# Substitutions in a minibinder against procollagen-proline 4-dioxygenase

The target is procollagen-proline 4-dioxygenase from Viridiplantae, or possibly one domain of it.

Target sequence: MVSKVRTSSGMFLWKAQDEIIAEIEARIATWTFLPIDNGENIQVLRYERGQQYEAHFDYFSDKYNLQYGGHRMATVLIYLSNVEKGGETVFPDSELSLSQPKDNTWSQCAKTGYAVKPKKGDALLFFSLHPNATTDTRSLHRSCPVIEGEKWSATRWIHVDNVLKEVF

Starting binder sequence: MTIRIEITDKDGNIFNITRDDDGEVTVEKTSGAEESEIVQLTIELLELLDEGDTEEVERKKKRLTELKIENPDKFLIRFRFDDDN

Modelled complex:
């Protein structure tokens, strides 16, 4: 299913559905130092040429997941492919954009904020909540249109557990 | 397996923290950059990776998470996913 906001296609991988997925989940927890059990099922997204994901927030974007561990506090975005041109992850409201030089290898979309080029095997970690569990508007992000090649990514959203347990 | 974590701080300084297969942790950073508590804790946790979930490790993980939440747009953490592993 493709929306006007996100034109990629996607699927979910069940937690520990096989040895490979379990290993990926364990590595994410090791790399991020975040609890393995707070993560959602991994979503794999494929972007064909011309496809994109417009700017959005990860918090409050999935009411179903609010029933399981509360709000998403962090996102781990794993790049499964190199993309020849386009497909950058961009944070339009990040203060880091002020210090990031860009040349002609970046798409025009990527010039609109702090950008990360997809490199196969890299993963990006970012947080979407302030310490008081309110939304951090600086976490606004998008996936730029793919200009050449295709983009494959895997996303694991990690929920705030200890903050929400205190609300109990 | 080699772990590479790249952290970009609020001033645009870049810290490349690498733990090699032998467990050696090295840091390459923007000249003159001052290591934040987040960078220091990341180094320490990588050095302690083989020690399991001691009370010291759990305290450091909790503190690191609190700091990352407080400064969420300052950290681009990059690590390599390898299909052979």
């Amino acid at each position: 299913m493709v929306s006007k906001v996100r034109t990629s296609s996607g699927m979910f991988l069940w937690k520990a559905q096989d040895e490979i997925i379990a290993e990926i989940e364990a590595r994410i927890a090791t790399w991020t130092f975040l609890p393995i059990d707070n993560g959602e099922n991994i979503q794999v997204l494929r972007y064909e040429r011309g496809q994109q994901y417009e700017a959005h927030f990860d918090y409050f974007s999935d009411k179903y997941n609010l029933q399981y561990g509360g709000h998403r506090m962090a996102t781990v975005l794993i790049y499964l492919s190199n993309v020849e041109k386009g497909g950058e992850t961009v944070f339009p409201d990040s203060e880091l954009s002020l210090s990031q030089p860009k040349d002609n290898t970046w798409s025009q979309c990527a010039k609109t904020g702090y950008a990360v080029k997809p490199k196969k095997g890299d993963a990006l970690l970012f947080f979407s909540l302030h310490p008081n569990a309110t939304t951090d508007t600086r976490s606004l992000h998008r996936s730029c249109p793919v200009i050449e090649g295709e983009k494959w990514s895997a996303t694991r959203w990690i929920h705030v557990d200890n903050v929400l347990k205190e609300v109990f | 397996m080699t772990i590479r974590i790249e952290i970009t701080d609020k001033d645009g300084n870049i810290f490349n923290i690498t733990r090699d297969d032998d467990g050696e942790v090295t840091v390459e950073k923007t000249s003159g950059a001052e290591e934040s508590e987040i960078v220091q804790l990341t180094i320490e946790l990588l050095e302690l990776l083989d020690e399991g979930d001691t009370e010291e490790v759990e305290r450091k993980k909790k503190r690191l998470t609190e700091l990352k939440i407080e400064n969420p747009d300052k950290f681009l953490i990059r690590f390599r996913f390898d299909d052979d592993n």

All structures and binding effects described here are inferred by computation, and none is measured.

## The second helix and its surroundings

The first trial puts methionine in place of the binder's Ile69 and leucine in place of its Phe81. Ile69, on the second helix, lies against target Phe127, His130 and Pro131. Phe81, in a loop, touches target Trp31 and Ile78 and shares a backbone hydrogen bond with Gly121. The pair comes out ahead in the prediction and becomes the running best. Met69 keeps the isoleucine's partners and adds target Met73 and Leu129, whereas Leu81 has no persistent contact in this model. The reach of the flexible methionine may explain the gain, but neither substitution is tested alone.

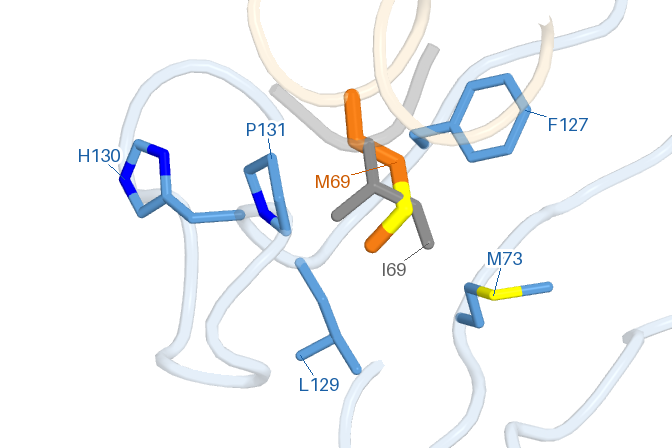
Methionine (orange) in place of binder Ile69 (gray), with target Met73, Phe127, Leu129, His130 and Pro131 in blue. In every panel, a dashed line is a polar contact in that particular model; a bond that most other predictions lack is treated as absent in the text.

Next come tyrosine in place of the new Met69 and threonine in place of Phe79, a fourth-strand residue touching target Trp31 and Ala123. The result is a predicted loss, and both are dropped. Tyr69 lacks the contacts with target Phe127 and Leu129, while Thr79 packs only against target Trp31, though its backbone bonds to Ala123. Poorer nonpolar packing at either site could be responsible.

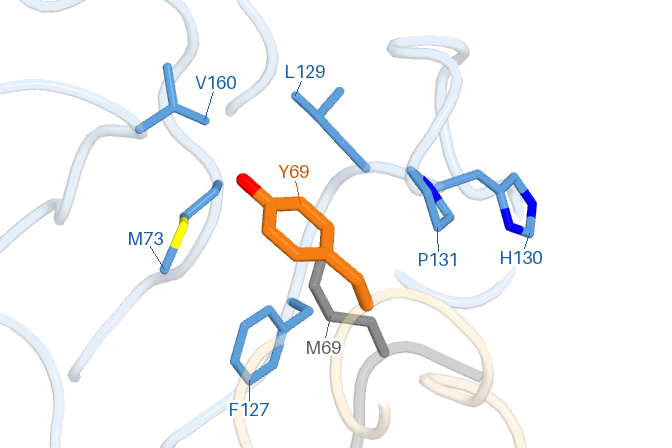
Tyrosine in place of binder Met69, among target Met73, Phe127, Leu129, His130, Pro131 and Val160.

Glutamate in place of Asp11 lengthens a binder loop residue that only grazes target Ser99. The prediction is essentially unchanged, so Asp11 stays. Glutamate has the same marginal contact and the same charge, which probably leaves the target little to distinguish.

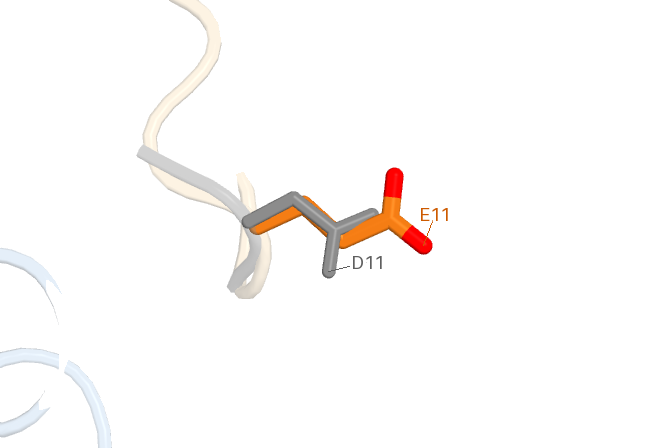
Glutamate in place of binder Asp11, with no target residue near enough to draw.

On the second helix, the binder receives tyrosine in place of Lys61, which rests against target Phe33. This design is inferior by the score and is set aside. Tyr61 touches target Phe33 and Leu34 and hydrogen-bonds to the Phe33 backbone, while binder Leu76 loses target Leu124. The added local contacts do not explain the loss, although the ring may shift the binder at a cost elsewhere.

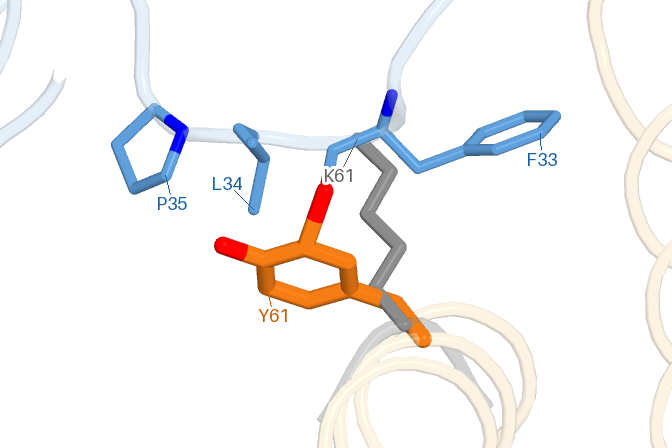
Tyrosine in place of binder Lys61, beside target Phe33, Leu34 and Pro35.

Further along that helix, phenylalanine is tried in place of Glu70, a neighbor of target Pro131. The substitution is expected to hurt and is not kept. Phe70 still meets that proline, and binder Pro72 gains contact with target Arg138. Aromatic rings often pack well against proline, so the contacts offer no clear reason for the loss.

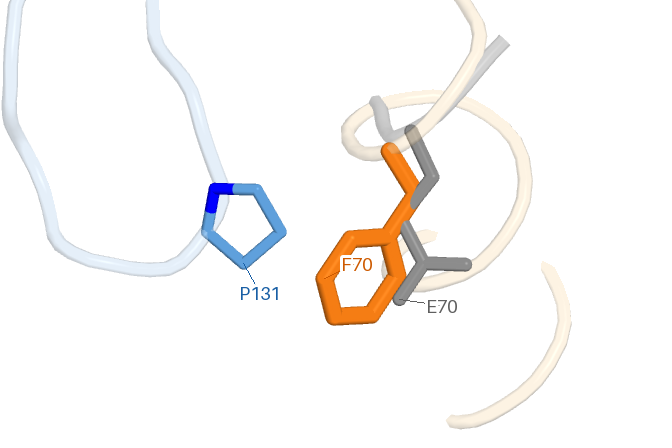
Phenylalanine in place of binder Glu70, beside target Pro131.

## The first helix and the fourth strand

Isoleucine in place of Leu49 alters a residue of the binder's first helix that touches target Thr30. The design is about level with the running best, which keeps its leucine. Ile49 holds the same contact, and binder Met1 gains one with target Trp31. Either isomer seems to supply enough nonpolar surface here.

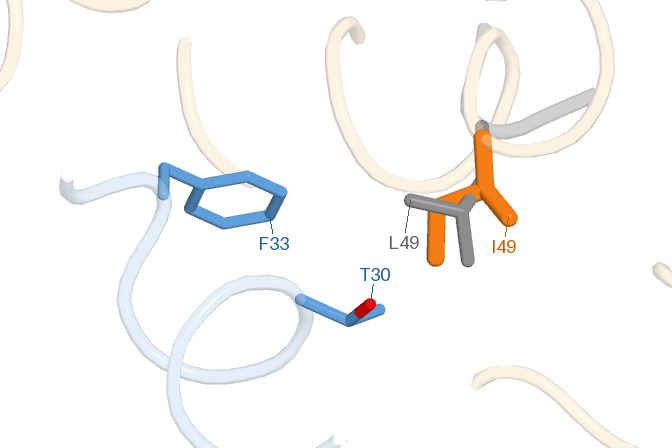
Isoleucine in place of binder Leu49, near target Thr30 and Phe33.

The next trial combines valine in place of Lys74 with glutamate in place of Arg78. Lys74, in the loop before the fourth strand, touches target Phe91, Leu96, Tyr114 and Phe126, and Arg78, on the strand, forms a salt bridge with target Asp122. Neither gain nor loss is predicted, and the pair is left behind. Val74 retains only target Leu96 and Tyr114, and Glu78 loses the bridge. Meanwhile binder Phe79 gains target Ile24 and Arg27, and binder Met1 gains target Trp31. The lost contacts may be dispensable, or the new ones may compensate.

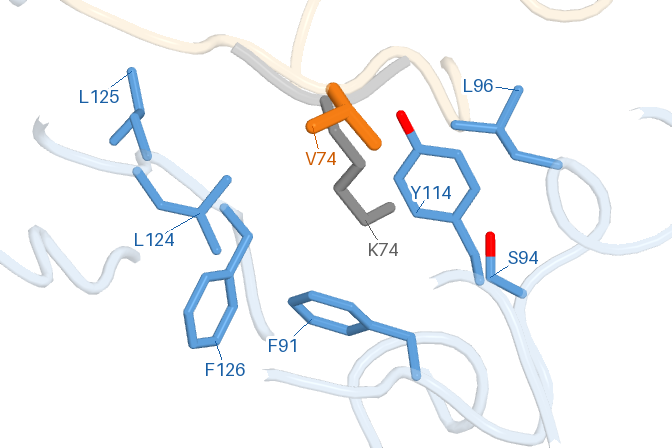
Valine in place of binder Lys74, with target residues including Phe91, Leu96, Tyr114 and Phe126.

Back on the first helix, lysine goes in place of Leu45, which packs against target Phe33. The predicted loss is large, and Leu45 stays. The variant cannot be placed reliably on the target, so its contacts are unknown. A plausible cause is the cost of burying a charge where leucine offers only hydrocarbon to the ring.

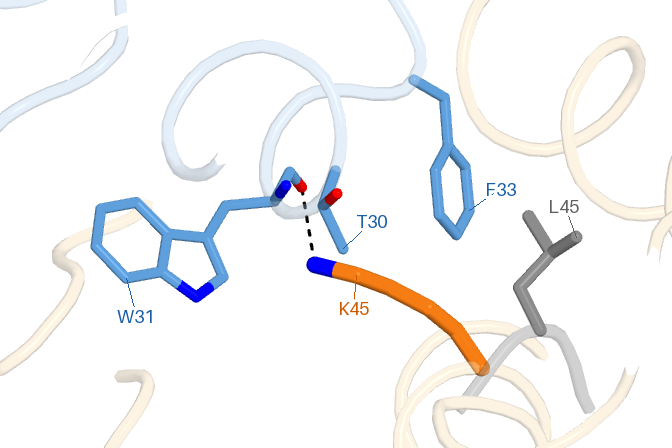
Lysine in place of binder Leu45, with target Thr30, Trp31 and Phe33.

Alanine in place of Pro72 is then paired with leucine in place of Ile77. The loop proline only skims target Glu95, Leu96 and Arg138, while the strand isoleucine touches target Trp31 and bonds to Ala123, backbone to backbone. By the score little changes, and neither is adopted. Ala72 remains marginal, while Leu77 packs and pairs its backbone with target Leu125. Among other additions, binder Asp73 forms a salt bridge with target Arg138. The strand appears to settle into a different but comparably favorable position.

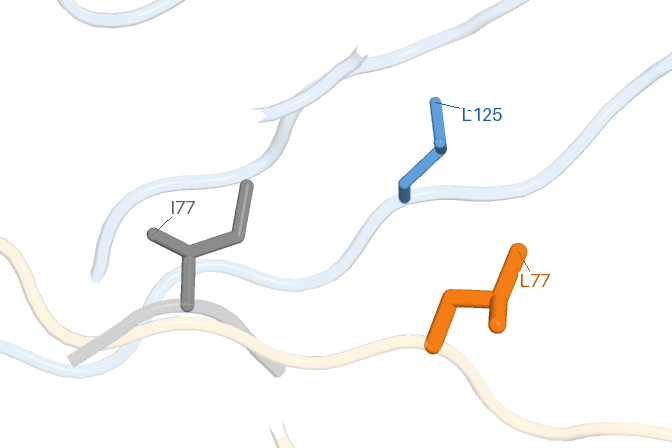
Leucine in place of binder Ile77 beside target Leu125, with the earlier binder overlaid on the new pose.

## Around the target's aromatic residues and charged groups

Glutamine in place of Lys68 removes a charge from the binder's second helix where it meets target Phe127. This design is superior by the score and becomes the running best. Gln68 keeps that contact, binder Met1 reaches target Trp31, and the backbones of binder Lys10 and Gly12 hydrogen-bond to target Ser99. A neutral amide may be easier than a charged amine to shield from water here, though the distant contacts could also contribute.

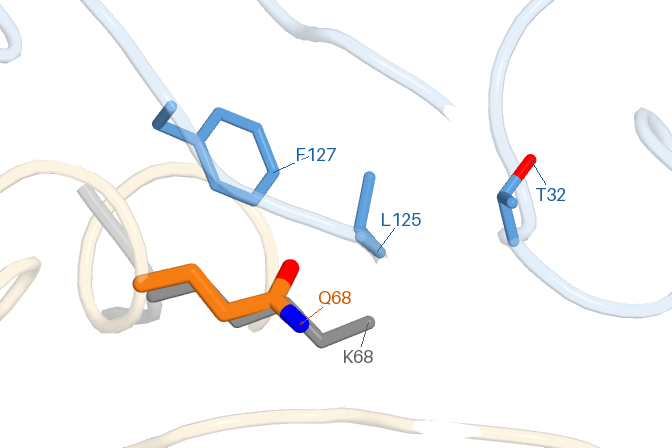
Glutamine in place of binder Lys68, near target Thr32, Leu125 and Phe127.

In the binder's first strand, valine is tried in place of Ile3, which leans on target Trp31. It comes out behind in the prediction and is discarded. Val3 scarcely reaches the tryptophan, binder Met1 loses it, and hydrogen bonds to target Ser94 and Ser99 are lost. Shortening the side chain by one carbon probably loosens the packing around the indole ring.

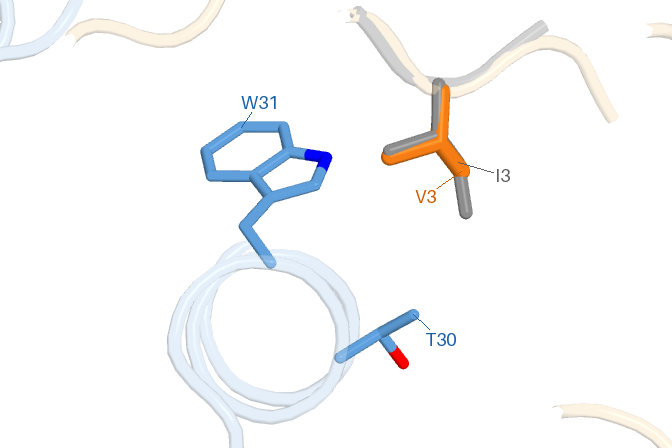
Valine in place of binder Ile3, near target Thr30 and Trp31.

Tyrosine in place of Arg80 changes a fourth-strand residue that forms a salt bridge with target Asp122 but also lies near the positive charge of target Lys119. A predicted loss follows, so arginine is retained. Tyr80 touches the aspartate without pairing charges, and binder Met1, Lys10 and Asp73 lose contacts elsewhere. The salt bridge seems to be worth more than relief from the nearby repulsion.

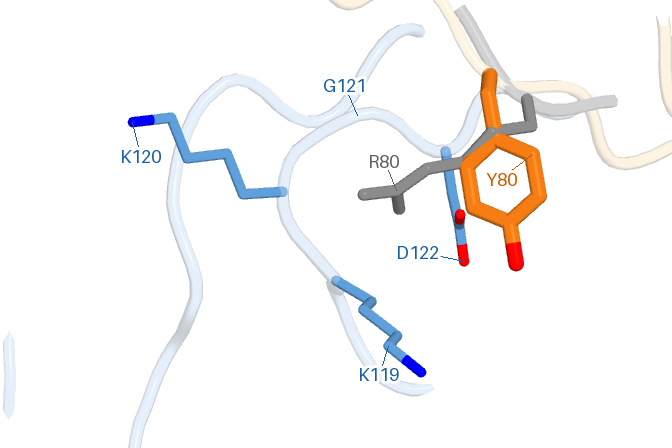
Tyrosine in place of binder Arg80, alongside target Lys119, Lys120, Gly121 and Asp122.

Arginine in place of Glu66 reverses a charge on the second helix, at a site that just brushes target Pro131. The prediction hardly moves, and Glu66 remains. Arg66 is equally peripheral, which suggests that charge matters little here. Binder Lys10 and Asp73 lose their hydrogen bonds to target Ser99 and Ser94 without evident cost.

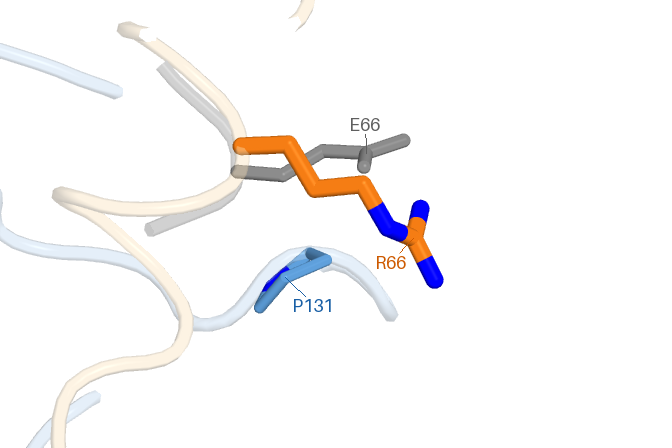
Arginine in place of binder Glu66, near target Pro131.

The following trial puts leucine in place of binder Lys61, still against target Phe33. It falls far behind in the prediction and is not carried forward. Leu61 preserves that contact, but binder Met69 loses target Met73, and hydrogen bonds to target Ser94 and Ser99 disappear. Since tyrosine also fares worse, the charge or flexibility of lysine may matter, although the local contacts do not explain so large a loss.

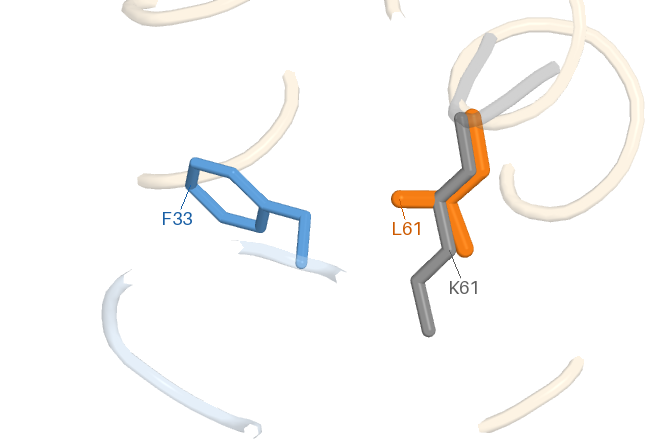
Leucine in place of binder Lys61, beside target Phe33.

Tryptophan in place of binder Met69 enlarges the side chain lying among target Met73, Phe127, Leu129, His130 and Pro131. The change is expected to hurt greatly, and methionine stays. Trp69 reaches target Val160 and hydrogen-bonds to the Leu129 backbone, yet no longer packs against Phe127 or Leu129. Tyrosine gives up the same packing, which suggests that this site accommodates a flexible chain better than a broad, rigid ring.

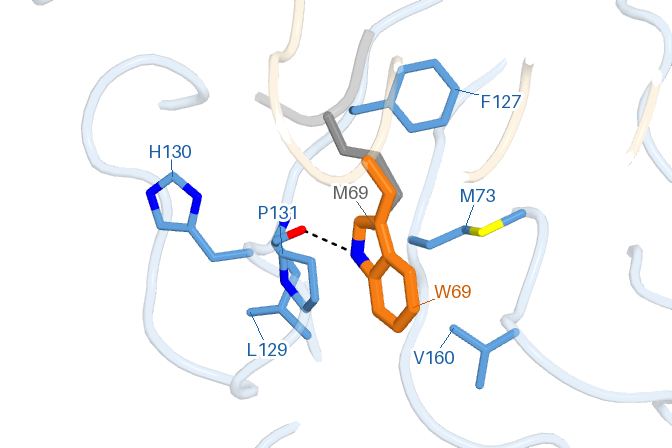
Tryptophan in place of binder Met69, among target Met73, Phe127, Leu129, His130, Pro131 and Val160.

Also on the second helix, isoleucine goes in place of Leu64, another partner of target Phe33. The variant is inferior by the score, leaving the running best as it is. Ile64 makes only glancing contact with the ring, and hydrogen bonds to target Leu96 and Ser99 are lost, though one to Ser94 appears. Branching closer to the backbone probably fits the ring less well and may also suit the helix less.

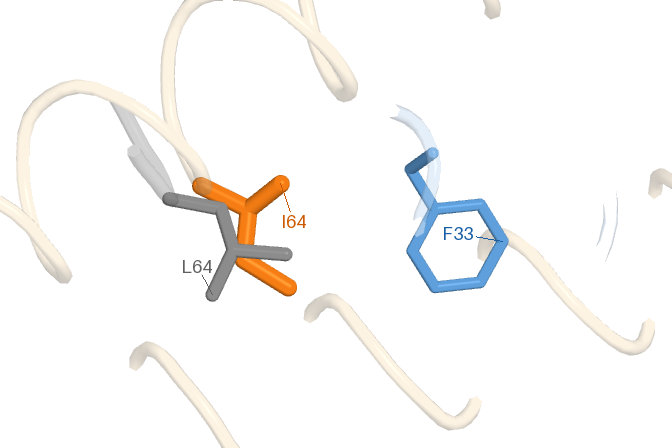
Isoleucine in place of binder Leu64, near target Phe33.

## The loop and strand beyond the second helix

Serine is tried in place of binder Pro72, which now sits at the fringe of target Phe127, Asp136 and Arg138. This is a predicted gain, and the design becomes the running best. Ser72 hydrogen-bonds to target Asp136 and Arg138, and the backbone of binder Met69 also bonds to that arginine. Binder Lys74 and Arg78 add packing against target Glu95 and Asp122, respectively. The earlier alanine, tested with another substitution, brings no gain, so the hydroxyl probably matters more than the removal of proline.

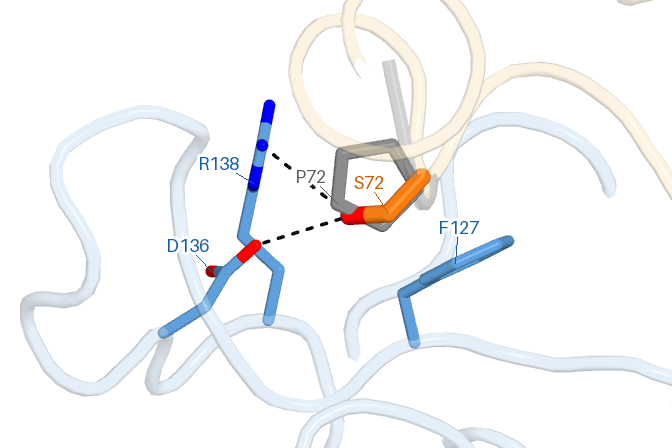
Serine in place of binder Pro72, with target Phe127, Asp136 and Arg138.

Leucine in place of Phe79 trims a fourth-strand side chain that touches target Trp31, Thr32, Ala123 and Leu125. The two designs come out about even, and phenylalanine is kept. Leu79 loses target Thr32 and Leu125 but preserves packing with Trp31 and Ala123 and the backbone bond to the latter. A smaller hydrophobic residue apparently suffices for these central contacts.

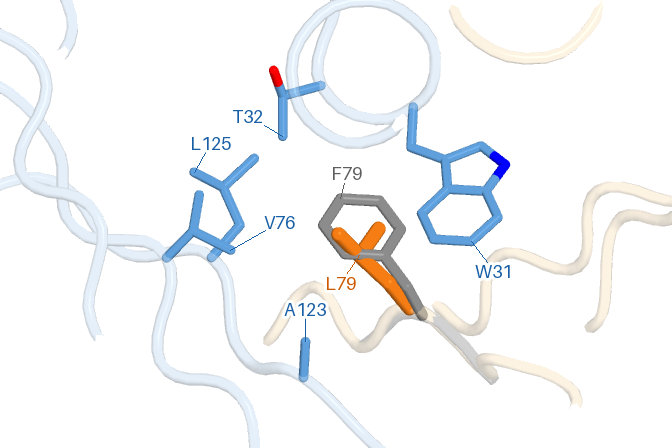
Leucine in place of binder Phe79, among target Trp31, Thr32, Val76, Ala123 and Leu125.

## The interface as a whole

The best design carries Gln68, Met69, Ser72 and Leu81. It comes out far ahead of the starting binder in the prediction, and its interface is modelled with confidence.

Final binder sequence: MTIRIEITDKDGNIFNITRDDDGEVTVEKTSGAEESEIVQLTIELLELLDEGDTEEVERKKKRLTELQMENSDKFLIRFRLDDDN

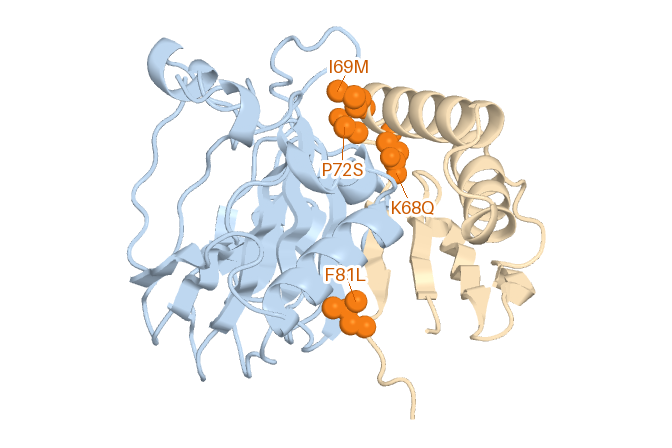
The final complex, with the target in pale blue, the binder in pale orange and the side chains that differ from the start as orange spheres.

The predictions favor a binder that covers the target's Trp31 and Phe33 with closely fitting side chains. Around Phe33 they prefer leucine at binder positions 45 and 64 and lysine at 61. Near Trp31 they prefer isoleucine to valine at position 3, although that contact is not evident in the final model, and accept phenylalanine or leucine at 79. Around target Phe127 and Pro131, they favor neutral glutamine at binder position 68, flexible methionine at 69 and glutamate over phenylalanine at 70.

The favored polar contacts are a small hydroxyl side chain at binder position 72, facing target Asp136 and Arg138, and arginine at 80, facing target Asp122. In the final model, the backbones of binder residues 77, 79 and 81 also pair with target Leu125, Ala123 and Gly121. The substitutions expected to hurt most are lysine at binder position 45, leucine at 61 and tryptophan at 69. More generally, the predictions discourage new aromatic rings at 61, 69, 70 and 80, even where a ring adds contacts.